Student: The target is the fibronectin type-III domain of human leucine-rich repeat and fibronectin type-III domain-containing protein 4.

Target sequence: SEPAVQVTEVTATSGLVSWGPGRPADPVWMFQIQYNSSEDETLIYRIVPASSHHFLLKHLVPGADYDLCLLALSPAAGPSDLTATRLLGCAHFSTLPA

Starting minibinder: QKLFFFPFFSDDEKALQAKLDFIVKIIKEFNLGGKEFEFTEKQIKELMKFIKRVKKANEDDEDEVKEQIKKKLLKYRKQ

Structure prediction before any mutation:
Amino acid sequence: SEPAVQVTEVTATSGLVSWGPGRPADPVWMFQIQYNSSEDETLIYRIVPASSHHFLLKHLVPGADYDLCLLALSPAAGPSDLTATRLLGCAHFSTLPA
Amino acid sequence: QKLFFFPFFSDDEKALQAKLDFIVKIIKEFNLGGKEFEFTEKQIKELMKFIKRVKKANEDDEDEVKEQIKKKLLKYRKQ
């Protein structure tokens, strides 16, 4: 079956993250994209609107390996007003050399 | 009940995710869910400390607390 998250159109400094609009509807407040690289293991967290189905990562380091995970952030079940977090998928990709 | 959790996350990563979950709830409460935000781990921790400080300093003025938090959140907005 189709992977939950894909990274395509990879260049030396960018990559297109996609997760398609056809996912079954659980309420989603926002999506979380988190990623780091072989050059800098510090995680970056991008929080994007629930209407998003793709996201262009920019300003990446050329010739580097990246790990990326996509999470759905939604209202928690029950009386709590906390956010529930669900992992949708992860991807690995390498940017082109400069 | 936690029906779906990420068992490969360390305790530190789970604690950080809880902070980010709280920030996302605030983003939704302020109707900022149509915007993009970017955070590092350090920024998440700093924002949580700021929220705690603002609430303590303004216990009697919820509108002032909300305004200060919203203004700070917008500094993390990505264009």

Every structure and outcome here reflects a computational model's view of the interface, not a laboratory measurement.

What does K35H do? The binder's Lys35 sits in a loop and only grazes the target's Met30, Ile47, Val48 and Pro49.

Tutor: Predicted affinity increases, and this mutant becomes the parent sequence. His35 brushes the same residues just as lightly, so the contacts don't explain the gain.

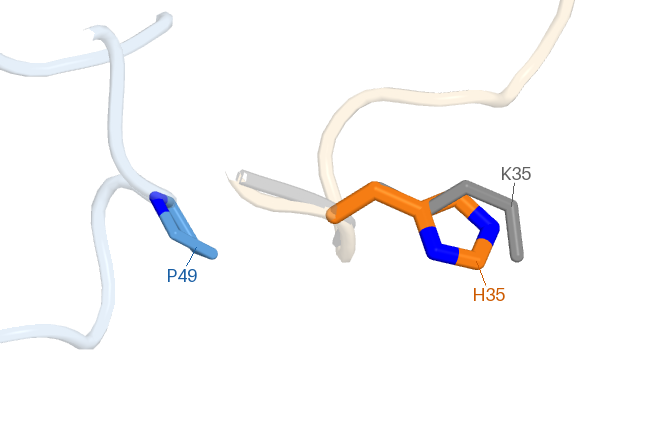
K35H beside the target's Pro49, with the old side chain in gray, the new one in orange and the target in blue. Throughout, dashed lines are the polar contacts of just the one model drawn; the discussion ignores those that don't recur across predictions.

Student: What about K2R+E41A? Loop residue Lys2 lightly touches the target's Asp67 and His92, while Glu41, in helix 2, skims its Leu43 and Tyr45.

Tutor: The mutant ranks about the same, so the parent sequence stays. Arg2 keeps a faint contact with target Asp67, and Ala41 has the same neighbors as before. Both positions seem peripheral.

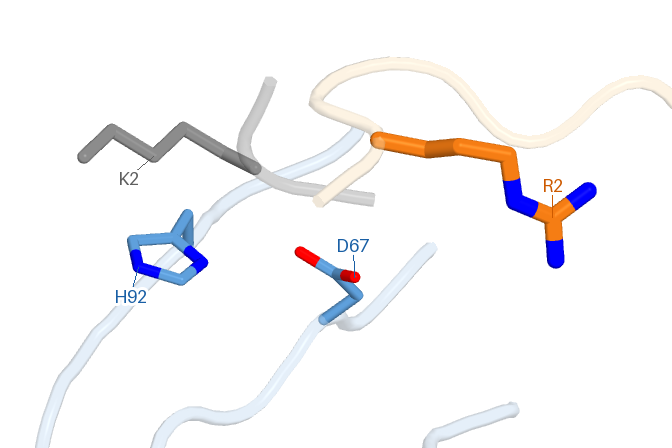
K2R near the target's Asp67 and His92.

Student: In F4V+F39L, loop residue Phe4 starts out against the target's Asp67. Phe39, in the binder's strand, makes a backbone hydrogen bond with target Tyr45 and rests on target Ile47. How does this pair fare?

Tutor: The modelled interaction gets much weaker. Val4 has no lasting contact, and Leu39 keeps the backbone bond but loses Ile47. Smaller side chains probably cover less surface, though this mutant alone can't apportion the loss.

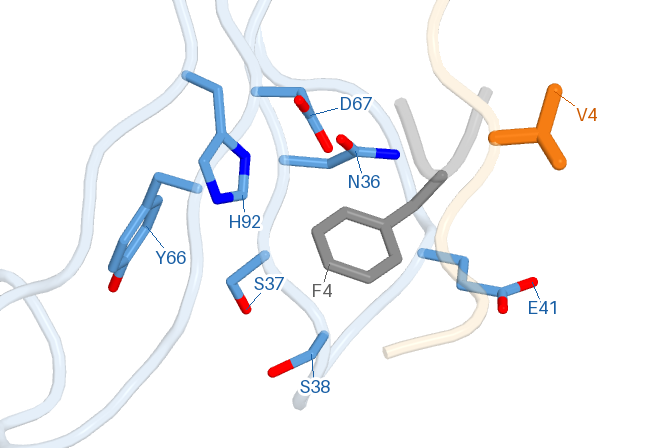
F4V among target residues including Asn36, Tyr66, Asp67 and His92.

Student: And F8K+D21P? Phe8 is in a loop with no consistent contact. Asp21, in helix 1, lies against the target's Thr83 and hydrogen-bonds to its Thr85.

Tutor: That is computed to be highly unfavorable. Lys8 forms a salt bridge with target Asp67, and the binder's Lys25 gains one with target Asp81. Pro21 still meets Thr83, with a backbone hydrogen bond, but loses Thr85. Proline lacks the amide hydrogen a helix uses, so strain in helix 1 may outweigh the new bridges, although neither mutation is tested alone.

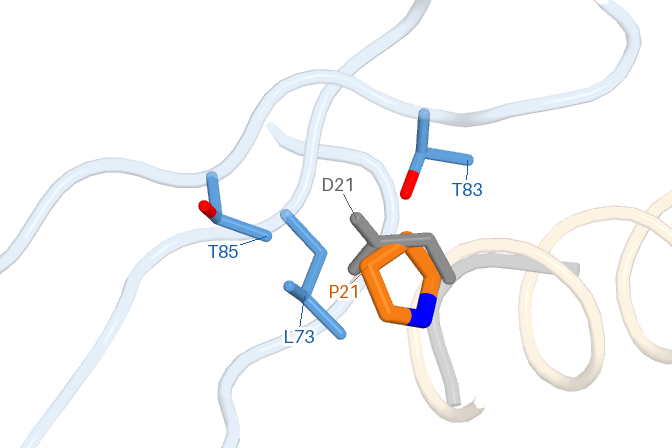
D21P with the target's Leu73, Thr83 and Thr85.

Student: What happens with F39L alone, replacing the ring that rests on the target's Ile47?

Tutor: Predicted affinity decreases. Leu39 again holds the backbone of target Tyr45 and loses Ile47. New contacts from binder Leu3 to target Ser38 and binder Pro7 to target Leu87 don't compensate. The ring's reach appears to matter, and the larger drop with F4V+F39L suggests that Phe4 contributes too.

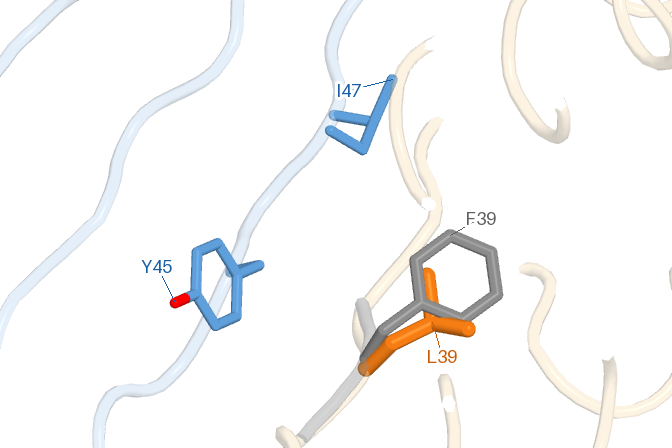
F39L with the target's Tyr45 and Ile47.

Student: How about K2N+F39E? Lys2 grazes the target's Asp67 and His92, and Phe39 engages its Tyr45 and Ile47.

Tutor: This mutant ranks far lower. It has no reliably predicted position on the target, so there are no new contacts to read. A plausible cause is the cost of placing charged glutamate against a hydrophobic patch, but K2N could share the blame.

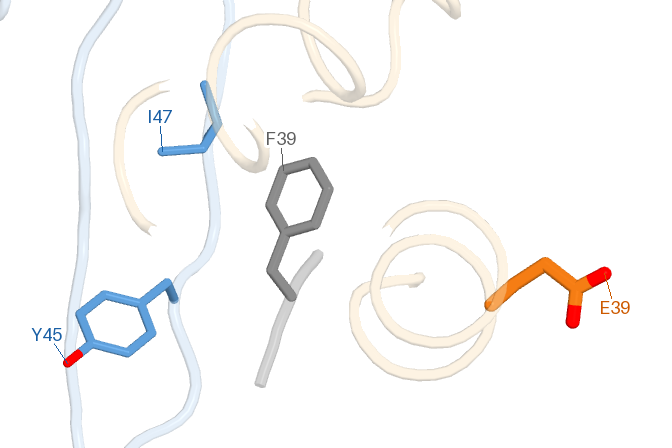
F39E laid onto the parent sequence's pose, beside the target's Tyr45 and Ile47.

Student: What comes of D21N+T40D? Asp21 contacts the target's Thr83 and Thr85, and Thr40, in the loop after the strand, skims its Leu43, Ile44 and Tyr45.

Tutor: The modelled interaction gets stronger, and both mutations join K35H in the parent sequence. Asn21 keeps the old contacts and adds hydrogen bonds with Thr83, involving its own backbone and the threonine's. Asp40 remains a light contact, now also near target Thr42, and binder Glu36 settles against target Phe55. An amide can donate hydrogen bonds where a carboxylate only accepts, which may suit this site, but the credit belongs to the pair.

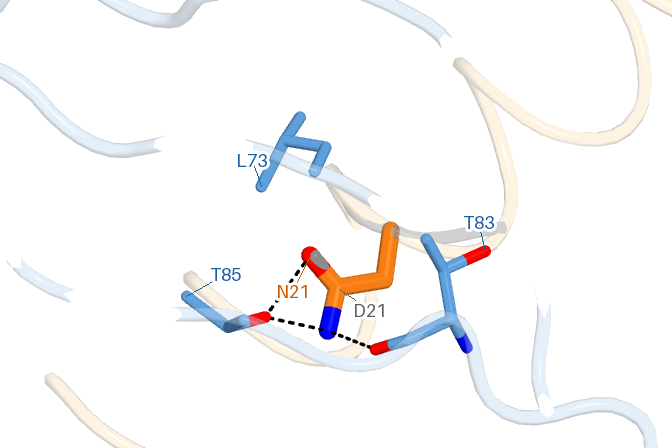
D21N with the target's Leu73, Thr83 and Thr85.

Student: Take V24R+K78Y. Val24, in helix 1, nestles among the target's Trp29, Met30, Ile47 and Leu73, and loop residue Lys78 just reaches its Arg46. What follows?

Tutor: Predicted affinity decreases sharply, and the binder shifts. Arg24 loses Trp29 and hydrogen-bonds to target Gln32, while Tyr78 lies against target Arg46 and Phe55. The binder's Gln17 trades Gln32 for target Tyr45, and both Gln17 and Asn21 let go of target Thr85. A long, charged side chain in a compact hydrophobic site probably displaces the helix, though Tyr78 may also play a part.

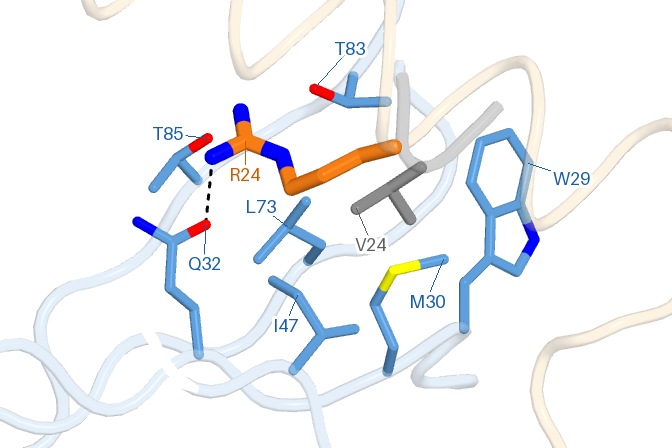
V24R amid target residues including Trp29, Met30, Gln32, Ile47 and Leu73.

Student: What does F30V do? The binder's Phe30 is in helix 1 and has no persistent contact with the target.

Tutor: It is computed to be about neutral and isn't kept. Val30 also stays off the target. Binder Phe8 picks up target Leu71 and Thr85, without evident benefit.

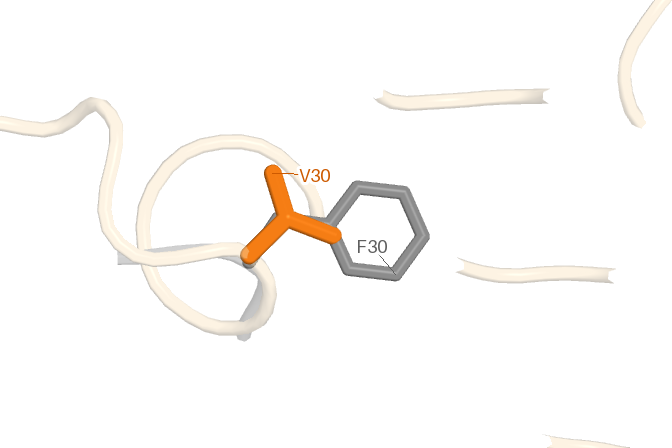
F30V, with no target residue close enough to draw.

Student: And E36T+K55R? Loop residue Glu36 forms a salt bridge with the target's Arg46 and leans on its Val48 and Phe55. The binder's Lys55, in helix 2, has no regular partner on the target.

Tutor: Predicted affinity is essentially unchanged, and the parent sequence stands. Thr36 retains only target Phe55, and Arg55 makes no stable contact. The salt bridge looks dispensable, unless K55R masks its loss.

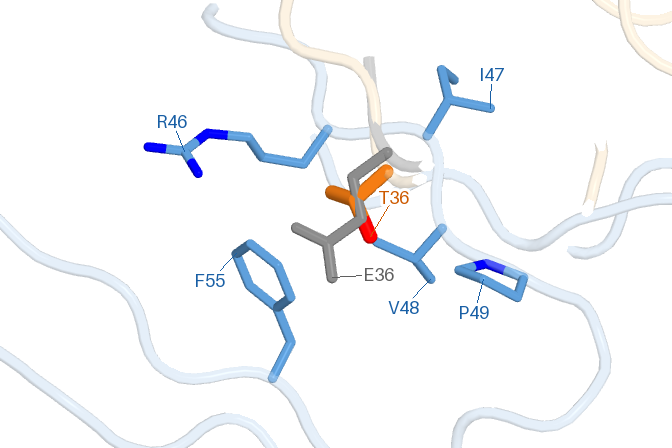
E36T with the target's Arg46, Ile47, Val48, Pro49 and Phe55.

Student: Then what about E36T alone, removing the glutamate that pairs with target Arg46?

Tutor: It ranks level with the parent sequence and isn't adopted. Thr36 touches target Val48 and Phe55 without the bridge. Salt bridges exposed to water often contribute little net energy, which may be the case here.

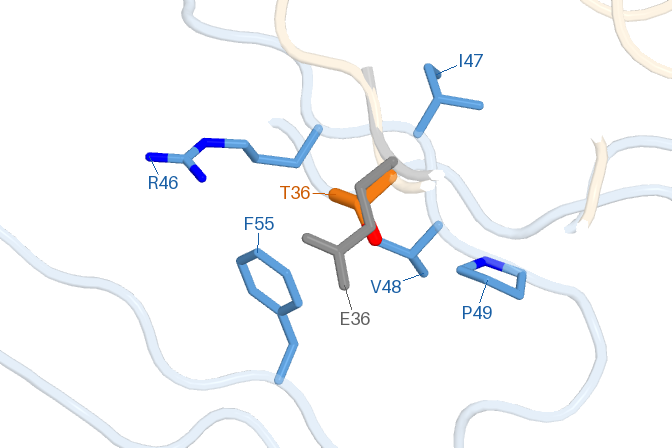
E36T beside target residues including Arg46, Val48 and Phe55.

Student: How does L16F+F37L fare? Leu16, in helix 1, sits against the target's Tyr45, and strand residue Phe37 pairs backbone to backbone with its Ile47.

Tutor: The pair is expected to reduce affinity greatly, and no trustworthy bound arrangement emerges. Phe16 might crowd Tyr45, or Leu37 might support the strand poorly; this mutant can't separate the two.

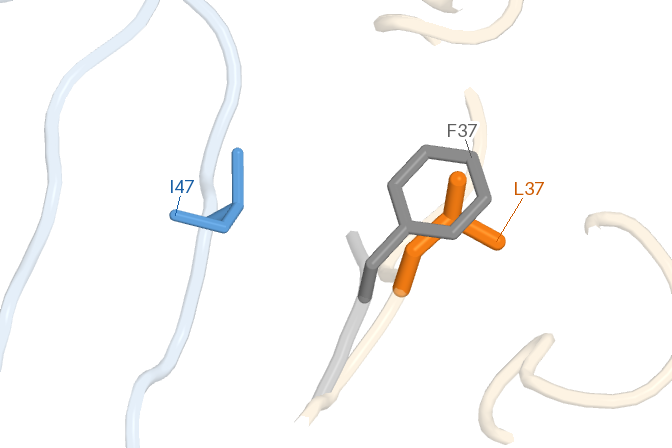
F37L laid onto the parent sequence's pose, next to the target's Ile47.

Student: What about F37I on its own, at that same backbone link to target Ile47?

Tutor: It ranks far lower, again with the binder's placement uncertain. A backbone contact doesn't explain why the side chain matters. Since both aliphatic replacements accompany large losses, the ring may help hold the strand in place within the binder's own fold.

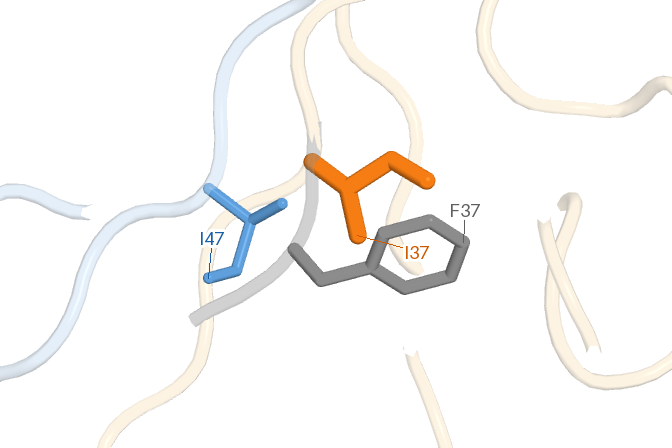
F37I next to the target's Ile47.

Student: Q1G+P7L changes two residues in the binder's opening loop, neither in sustained contact with the target. What is the result?

Tutor: The modelled interaction is about as strong as before, so neither is carried forward. Gly1 grazes target Thr85 and Leu7 finds no firm partner, suggesting that little depends on these side chains.

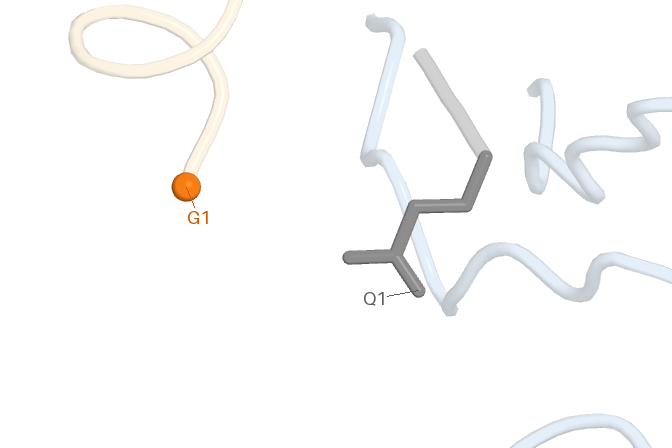
Q1G, with the old binder laid onto the new pose and no target residue near enough to draw.

Student: And K28E+F39I? Lys28, in helix 1, lies along the target's Trp29, while Phe39 bonds to the backbone of its Tyr45 and covers its Ile47.

Tutor: This is computed to be strongly unfavorable. Glu28 still touches Trp29, and binder Phe5 gains target Cys69. Ile39 keeps the backbone bond but loses Ile47, as leucine did. That fits a need for the ring at position 39, though the charge reversal at 28 may add to the cost.

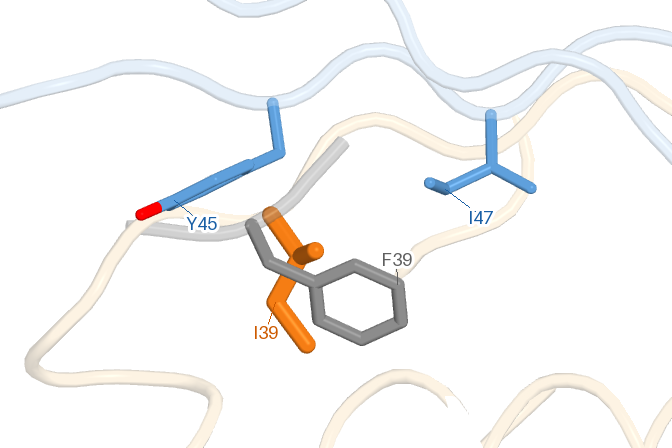
F39I with the target's Tyr45 and Ile47.

Student: What does Q17R do? Gln17, in helix 1, hydrogen-bonds to the target's Gln32 and rests against its Thr85.

Tutor: Predicted affinity decreases steeply. Arg17 finds no stable contact, and the loss spreads along the helix: Asn21 gives up its bond to target Thr85, and Val24 leaves target Trp29 and Met30. Glutamine's neutral amide seems to fit a polar site where arginine's length and charge disturb the helix's seating.

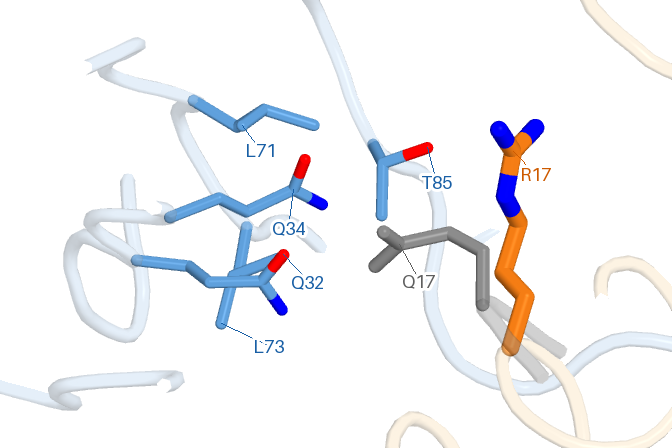
Q17R with the target's Gln32, Gln34, Leu71, Leu73 and Thr85.

Student: How about Q1N+E36T? Gln1 has no lasting contact, and Glu36 meets the target's Arg46, Val48 and Phe55.

Tutor: The ranking hardly moves, and the parent sequence is retained. Asn1 brushes target Asp65 and Asp67, and Thr36 keeps Phe55. Binder Leu20 gains target Gln32 and Ile47, while Val24 loses target Trp29. Once more, threonine appears tolerated at position 36.

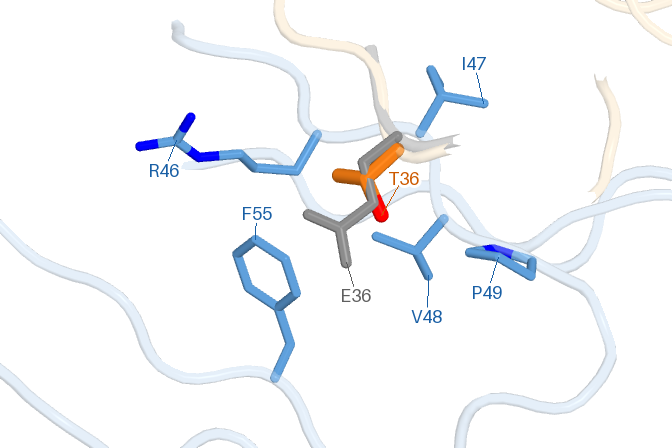
E36T near target residues including Arg46, Val48 and Phe55.

Student: And D12E? Asp12 is in helix 1, without a consistent target contact.

Tutor: It is expected to leave affinity about the same and isn't kept. Glu12 preserves the charge and likewise stays clear of the target, which probably explains the small effect.

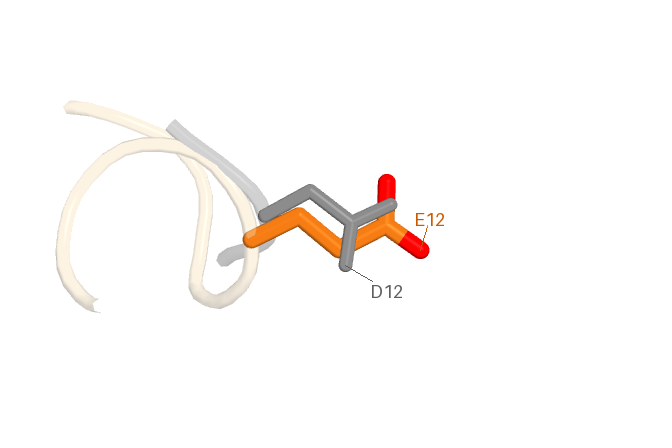
D12E, with no target residue within drawing range.

Student: Which sequence ranks highest overall?

Tutor: The one carrying D21N+K35H+T40D. It ranks far higher than the start, and its interface is predicted with confidence.

Final sequence: QKLFFFPFFSDDEKALQAKLNFIVKIIKEFNLGGHEFEFDEKQIKELMKFIKRVKKANEDDEDEVKEQIKKKLLKYRKQ

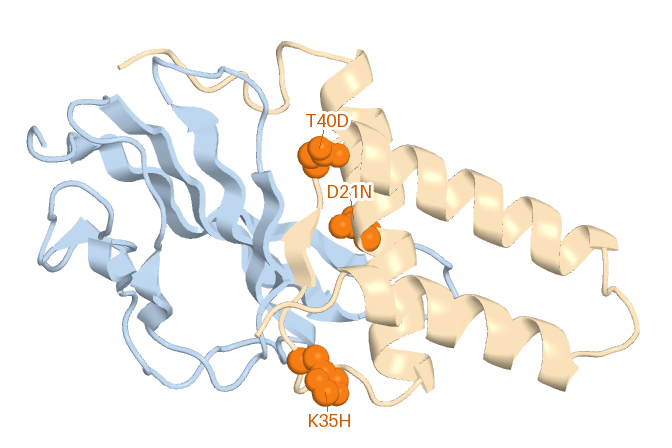
The final complex, with the target in pale blue, the binder in pale orange and the side chains changed by D21N+K35H+T40D as orange spheres.

Student: So what does this target want from a binder?

Tutor: The predictions favor a short strand and a helix working together. In the strand, Phe37 and Phe39 pair with the backbones of target Ile47 and Tyr45, and Glu38 forms a salt bridge with target Arg46. Phenylalanine is preferred at both 37 and 39 over every replacement tried.

In helix 1, they favor neutral amides, Gln17 and Asn21, facing the target's Gln32, Thr83 and Thr85, with Asn21 supported only alongside Asp40. Compact, hydrophobic Val24 fills the patch formed by target Trp29, Met30, Ile47 and Leu73. Leu16 and Leu20 cover target Tyr45, and Lys25 and Lys28 lie against target Trp29, though none of these is tested alone. In the loops, His35 is favored over lysine for unclear reasons, and Phe4 probably helps.

The predictions argue against aliphatic replacements for the strand's rings and against arginine at 17. On evidence from paired mutations, they also discourage glutamate at 39, proline at 21 and arginine at 24. Binder positions 1, 2, 7, 12, 30, 36, 41 and 55 each tolerate some change, and extra salt bridges at the edge appear to be no substitute for a well-seated helix and strand.